Engineer: What is the starting design, and how does it sit on its target?

Analyst: It is a nanobody against a gamma-glutamylcyclotransferase family protein from Oppiidae. All structures and binding outcomes here are computed predictions, with no assay behind them.

Target sequence: MITKPDRYLMFVYGTIKTGQPNHYILKDPDNGEAEFICGAESIDKWPLVIGSKYNVPYLLHKRHFGKRIYGELWSVDINMQNKMDDFEAHPRFYRRMEIPVLTDDNTPVKAWAYFLIDYKPHLLDLDTYENYNTYGDHGLRYVEGCERHDHPKAPVSQIACKT

Starting nanobody: DVQLVESGGGVVQPGGSLRLSCVASGYTISDSNMGWYRQAPGKEREKVAHINHNGGTNYADSAKGRFTISRDESKNTVYLQMNSLRPEDTAAYYCRAFVFDSARLYWGQGTLVTVSS

Folding the sequences together gives this model.
Amino acid sequence: MITKPDRYLMFVYGTIKTGQPNHYILKDPDNGEAEFICGAESIDKWPLVIGSKYNVPYLLHKRHFGKRIYGELWSVDINMQNKMDDFEAHPRFYRRMEIPVLTDDNTPVKAWAYFLIDYKPHLLDLDTYENYNTYGDHGLRYVEGCERHDHPKAPVSQIACKT
Amino acid sequence: DVQLVESGGGVVQPGGSLRLSCVASGYTISDSNMGWYRQAPGKEREKVAHINHNGGTNYADSAKGRFTISRDESKNTVYLQMNSLRPEDTAAYYCRAFVFDSARLYWGQGTLVTVSS
């Protein structure tokens, strides 16, 4: 029997994470269903950097570089996954890829995470983080799309400020 | 259909013991991570104890040393043995399962524990 998955596990590590500027995407019922499962940590090391003049967290697709990434596991339906894909401009800008993560019960599960694949090498010279926070000690506050007065070079994955 | 049914709650004096049971149906508990949560009046639901699919356990600080989570795969049941109960343990206790195949959380309807003299 061939069946479609009803739910997708998403590993969110950046601005969609709880307490971060784009978390509202997961909370809006018009986008689809989303259910918080637990905090989680990537099993592999990945470079999580904050780049561009808008202070965007990028998870770079270079396995075994950087740190293990703290994030959250969310169970979403296809409508919510499609909305997240649209927000992240998948597949053109970010590529959604399944990676192993550890749940808060030390259980390995596969979950989808958004990676920047085609990045300029200088991004690897930036500081790497294990736990993204826009209000963190780095001082690099995320600039939301509606706050961006410079123009068409902004990452297309950003949703306008809610209102 | 996945269902979780708790039982074993009741009224007990401080220092007493209770054993809660959570009978699972619609899936096999070895295909899940399960746990107990509680919610006292006016407070947020909080973790008490977890047991993973391999039998590994972890506990909230408030439960360590007094509570033991366990499971019996033959009965598809998870237990919470609660010893040395205190008035602050008074709450509704909920069984929770993260079922891997469905990628979803399931909750029971809860069982009430009251610790009072």

Numbering runs sequentially along each chain, without an antibody scheme. CDR3 lies against the target's strands: binder F98, A103 and L105 cover a hydrophobic patch formed by target L9 and I37. The backbones of binder A103 and L105 hydrogen-bond to target S75 and E35, respectively. Binder H50, N52 and N58 in CDR2 hydrogen-bond to D105 in a target loop, while N33 in CDR1 bonds to target T107.

Engineer: What does H53G/A103I do?

Analyst: It is predicted to strengthen binding and becomes the parent sequence. Binder A103 touches target L9, whereas isoleucine also reaches R7, Y8 and S75, keeping the backbone bond to S75. In CDR2, glycine gives up the histidine's contact with target T107. Fuller hydrophobic packing plausibly outweighs that loss, though either mutation could contribute.

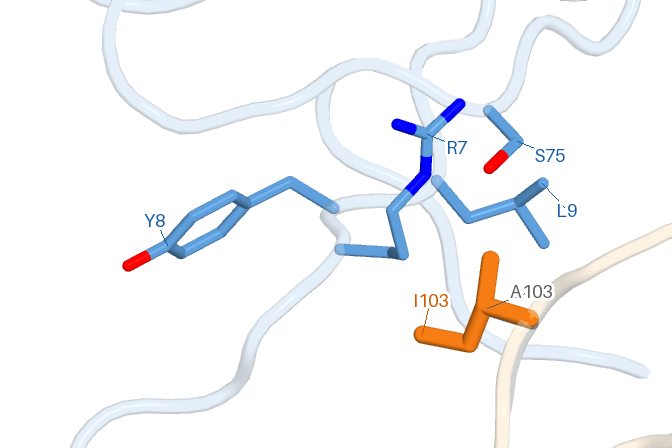
Binder A103I beside target R7, Y8, L9 and S75, with the old side chain gray, the new one orange and target residues blue. Only one of the repeated predictions is pictured each time, with dashes for its possible hydrogen bonds; the text follows the consensus of the predictions, so the two can differ.

Engineer: How about D101E/L105V in CDR3?

Analyst: Predicted affinity is lower, so neither is kept. Binder position 101 has no stable contact with either acid, and valine retains leucine's contacts with target E35 and I37, including the backbone bond. The contacts don't explain the drop.

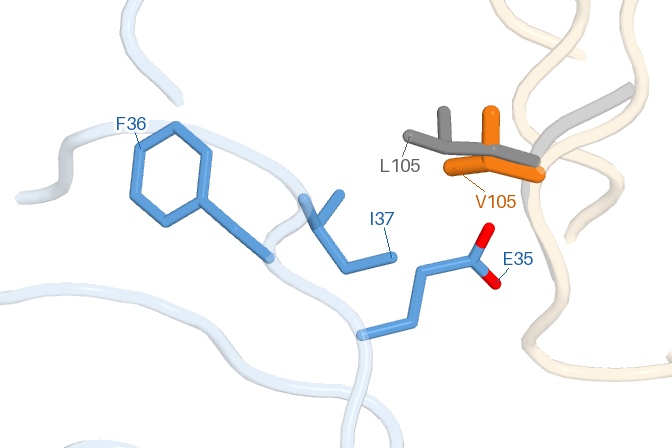
Binder L105V beside target E35, F36 and I37.

Engineer: And N33S/R104F?

Analyst: This step is expected to hurt greatly. In the parent, binder N33 bonds to target T107 and touches D105, while binder R104 rests against target R7 despite their shared positive charge. The variant has no reliable placement. Serine may be too short for the bond, or phenylalanine may suit the charged surroundings poorly.

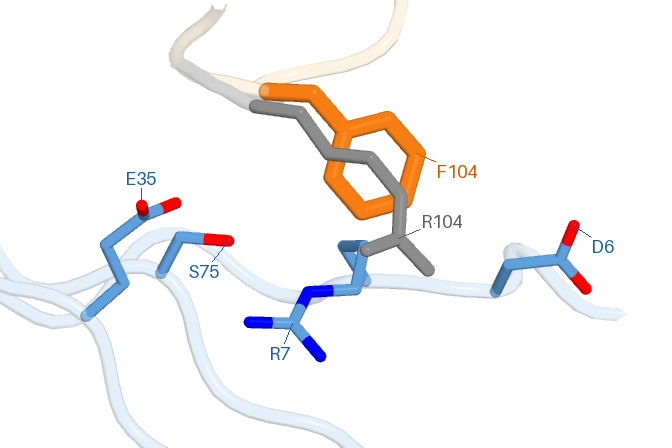
Binder R104F overlaid on the parent pose, near target D6, R7, E35 and S75.

Engineer: What happens with F98L/L105V?

Analyst: It scores far below the parent, and its binding position is uncertain. Binder F98 normally covers target L9 and I37, and binder L105 also leans on I37. Shrinking both may leave that hydrophobic patch underfilled.

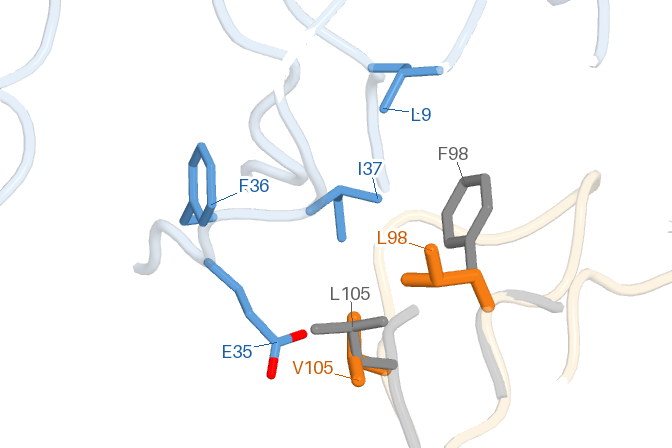
Binder F98L/L105V overlaid on the parent pose, with target L9, E35, F36 and I37.

Engineer: How does I103L/L105K fare?

Analyst: It is predicted to destabilize the complex substantially. Binder L103 keeps the backbone bond to target S75 but no longer packs against it. Binder K105 retains the old contacts and adds a hydrogen bond to the target F36 backbone, while binder R96 loses its bond to the target I37 backbone. Those losses, or a charge beside hydrophobic I37, could outweigh the new bond.

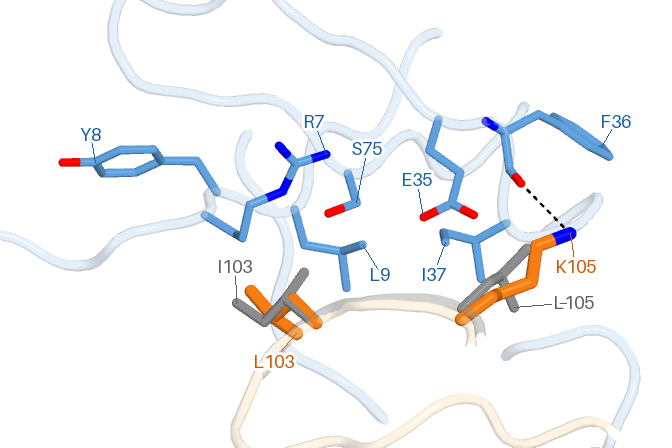
Binder I103L/L105K with target R7, Y8, L9, E35, F36, I37 and S75.

Engineer: What about N33D/L105V?

Analyst: Predicted affinity is higher, and both mutations enter the parent sequence. Binder D33 hydrogen-bonds to target T103 as well as T107, although it sits near the negative D105. Framework K47 gains a salt bridge to target D104. Binder V105 still touches target I37 but loses its E35 contacts. A carboxylate accepting bonds from both threonine hydroxyls is a plausible source of the gain, but this step doesn't isolate it.

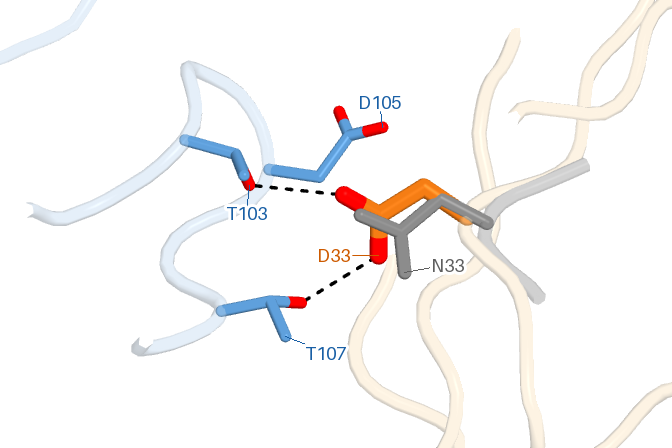
Binder N33D beside target T103, D105 and T107.

Engineer: What comes of M34S/D101E?

Analyst: The pair is predicted to weaken binding and is dropped. Neither binder position holds a steady target contact before or after. Elsewhere, binder V105 regains packing against target E35, and binder I103 loses target Y8. Position 34 in CDR1 usually faces the nanobody core, so serine might act indirectly by loosening support for the loops.

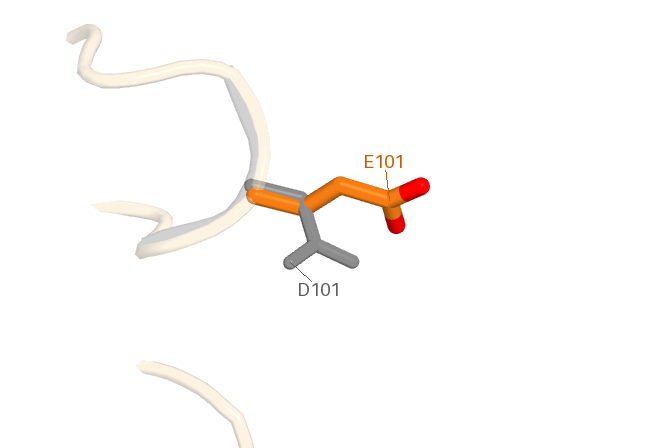
Binder D101E, with no target residue close enough to draw.

Engineer: And N52R/F98Y?

Analyst: Predicted affinity falls sharply, with no dependable pose. The parent's N52 bonds to the target D105 backbone, a spacing that long arginine may not fit. At binder position 98, tyrosine adds a hydroxyl to the ring lying on target L9 and I37, where burying it could be costly.

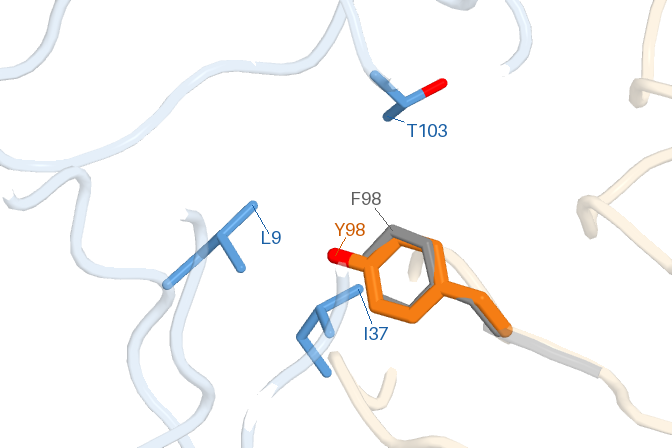
Binder F98Y overlaid on the parent pose, near target L9, I37 and T103.

Engineer: How does N58G/R96L compare?

Analyst: It scores far below the parent and cannot be placed confidently. The mutations remove the side chains through which binder N58 bonds to target D105 and binder R96 bonds to the target I37 backbone. Neither glycine nor leucine has a side chain that donates hydrogen bonds, so either loss could matter.

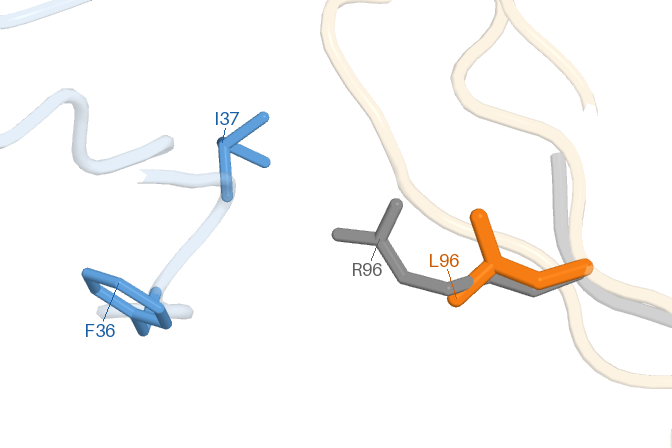
Binder R96L overlaid on the parent pose, beside target F36 and I37.

Engineer: What does F98Y/F100L give?

Analyst: It is expected to hurt binding badly, and the modelled arrangement is unreliable. Binder F100 lies against target T107 in the parent, and leucine offers less flat surface. F98Y again alters the ring over target L9 and I37. That casts suspicion on the hydroxyl, although it has a partner mutation each time.

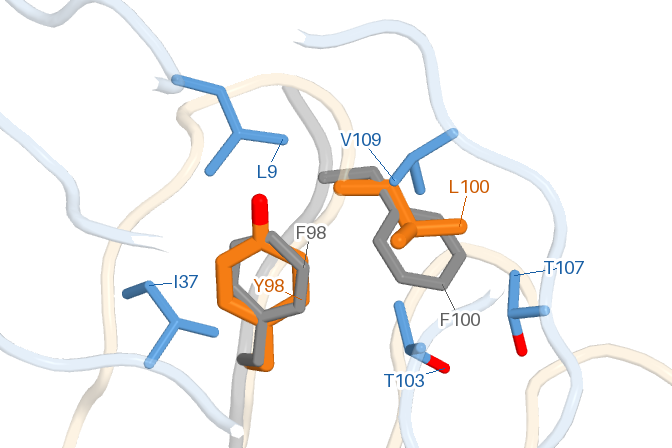
Binder F98Y/F100L overlaid on the parent pose, with target L9, I37, T103, T107 and V109.

Engineer: What about D33N/N58Y?

Analyst: Predicted binding is much weaker, with no clear docking position. Reverting binder D33 may forfeit the bond to target T103, while tyrosine replaces the small amide bonded to target D105. Earlier designs dock with N33, so crowding at binder position 58 is a reasonable, unproven suspicion.

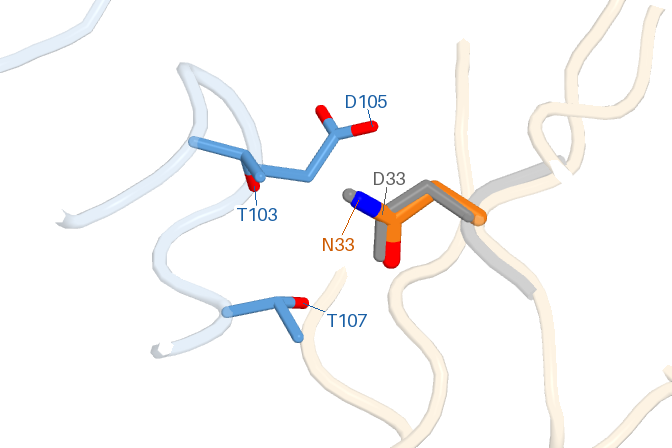
Binder D33N overlaid on the parent pose, near target T103, D105 and T107.

Engineer: And I103Y/V105A?

Analyst: This step is predicted to destabilize the complex severely, leaving its contacts uncertain. Tyrosine may be too large for the space binder I103 fills among target R7, Y8, L9 and S75. Alanine may be too small to cover target I37 as binder V105 does.

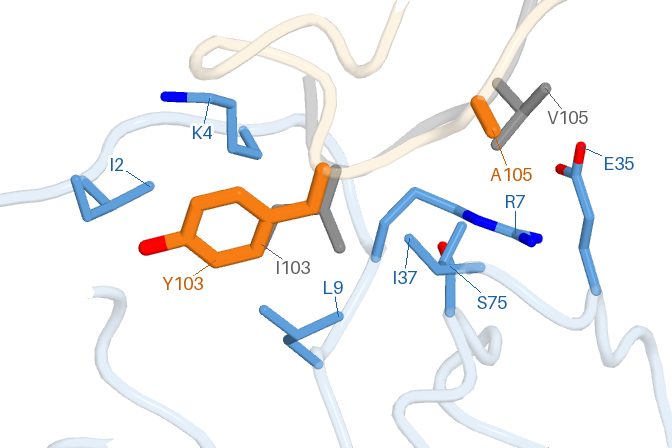
Binder I103Y/V105A with target residues including R7, L9, E35, I37 and S75.

Engineer: How does N54Y/N58G in CDR2 turn out?

Analyst: It scores above the parent sequence and replaces it. Binder N54 has no lasting contact, but tyrosine reaches target P108, and aromatic rings pair well with proline. Glycine gives up binder N58's bond to target D105, while binder K47 gains a salt bridge to that aspartate, perhaps using the freed space. The mutations' shares are unknown, but tolerance of G58 here points toward R96L as the problem in N58G/R96L.

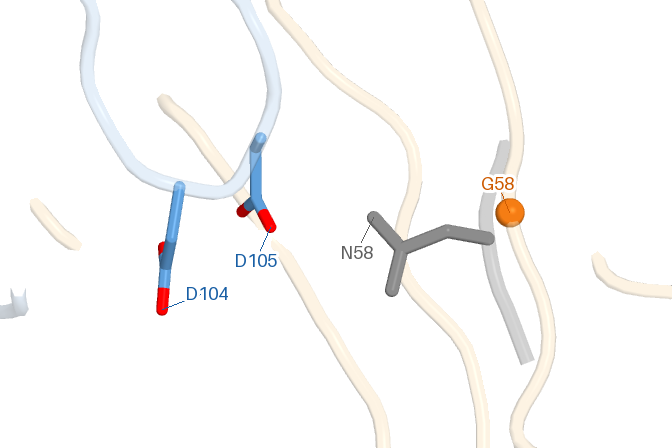
Binder N58G beside target D104 and D105.

Engineer: What is the effect of G53F/R104I?

Analyst: Predicted affinity is far lower. Binder G53 only grazes target T107, and phenylalanine packs against it, but binder D33 loses its bond to target T103 and binder Y54 loses target P108. The ring may push that region apart. In this parent, binder R104 also forms a salt bridge with target E33. Isoleucine keeps the contact with target R7 and removes the like-charge pairing, but sacrifices that bridge.

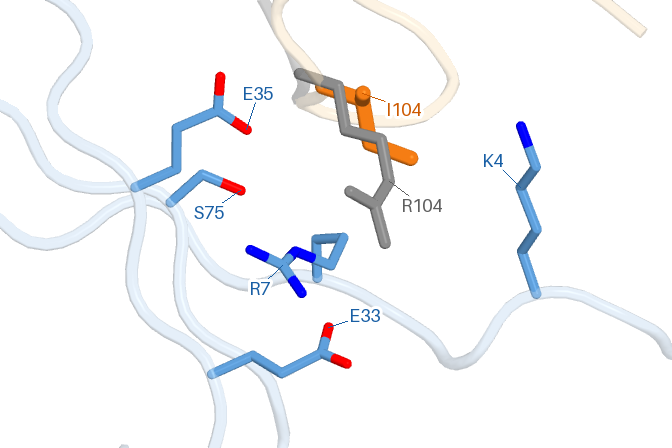
Binder R104I with target K4, R7, E33, E35 and S75.

Engineer: And R96W/F98M?

Analyst: It is predicted to weaken binding greatly, and no trustworthy pose emerges. Bulky tryptophan probably cannot reproduce binder R96's bond to the target I37 backbone, while flexible methionine lacks the flat face that binder F98 presents to target L9 and I37. Either could be responsible.

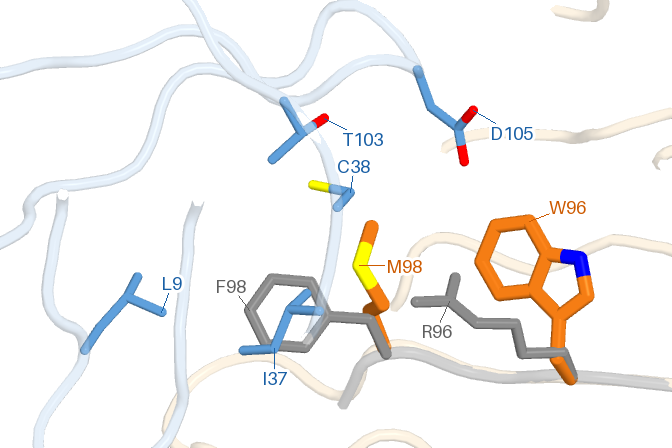
Binder R96W/F98M overlaid on the parent pose, with target L9, I37, C38, T103 and D105.

Engineer: Which design is best overall?

Analyst: The one carrying N33D/H53G/N54Y/N58G/A103I/L105V. It scores far above the start and has a confidently predicted interface, in which the binder V105 backbone again bonds to target E35.

Final nanobody: DVQLVESGGGVVQPGGSLRLSCVASGYTISDSDMGWYRQAPGKEREKVAHINGYGGTGYADSAKGRFTISRDESKNTVYLQMNSLRPEDTAAYYCRAFVFDSIRVYWGQGTLVTVSS

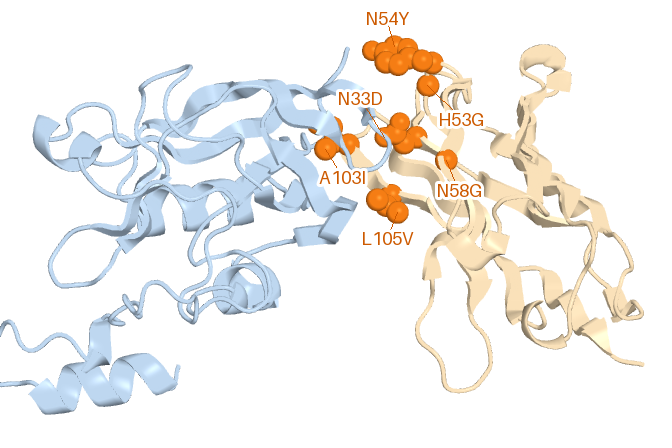
The whole final complex, with the target pale blue, the binder pale orange and side chains that differ from the start as orange spheres.

Engineer: So what does this target want from a binder?

Analyst: On the strands around target L9 and I37, the predictions favor closely fitted hydrophobic side chains: binder F98, I103 and V105. Hydrogen bonds support them, from binder R96 to the target I37 backbone and from the CDR3 backbone to target S75 and E35. Binder R104 supplies a positive partner for target E33.

Around the target's acidic loop, they favor polar partners: binder D33 for target T103 and T107, binder H50 and N52 for target D105, and binder K47 for target D104 and D105. Aromatic binder F100 and Y54 cover target T107 and P108, and glycine is accommodated at binder positions 53 and 58.

The predictions disfavor variants that replace binder R96, F98 or R104, put large rings at 53, 58 or 103, or place lysine or alanine at 105. Because the mutations come in pairs, each single-position preference remains an inference.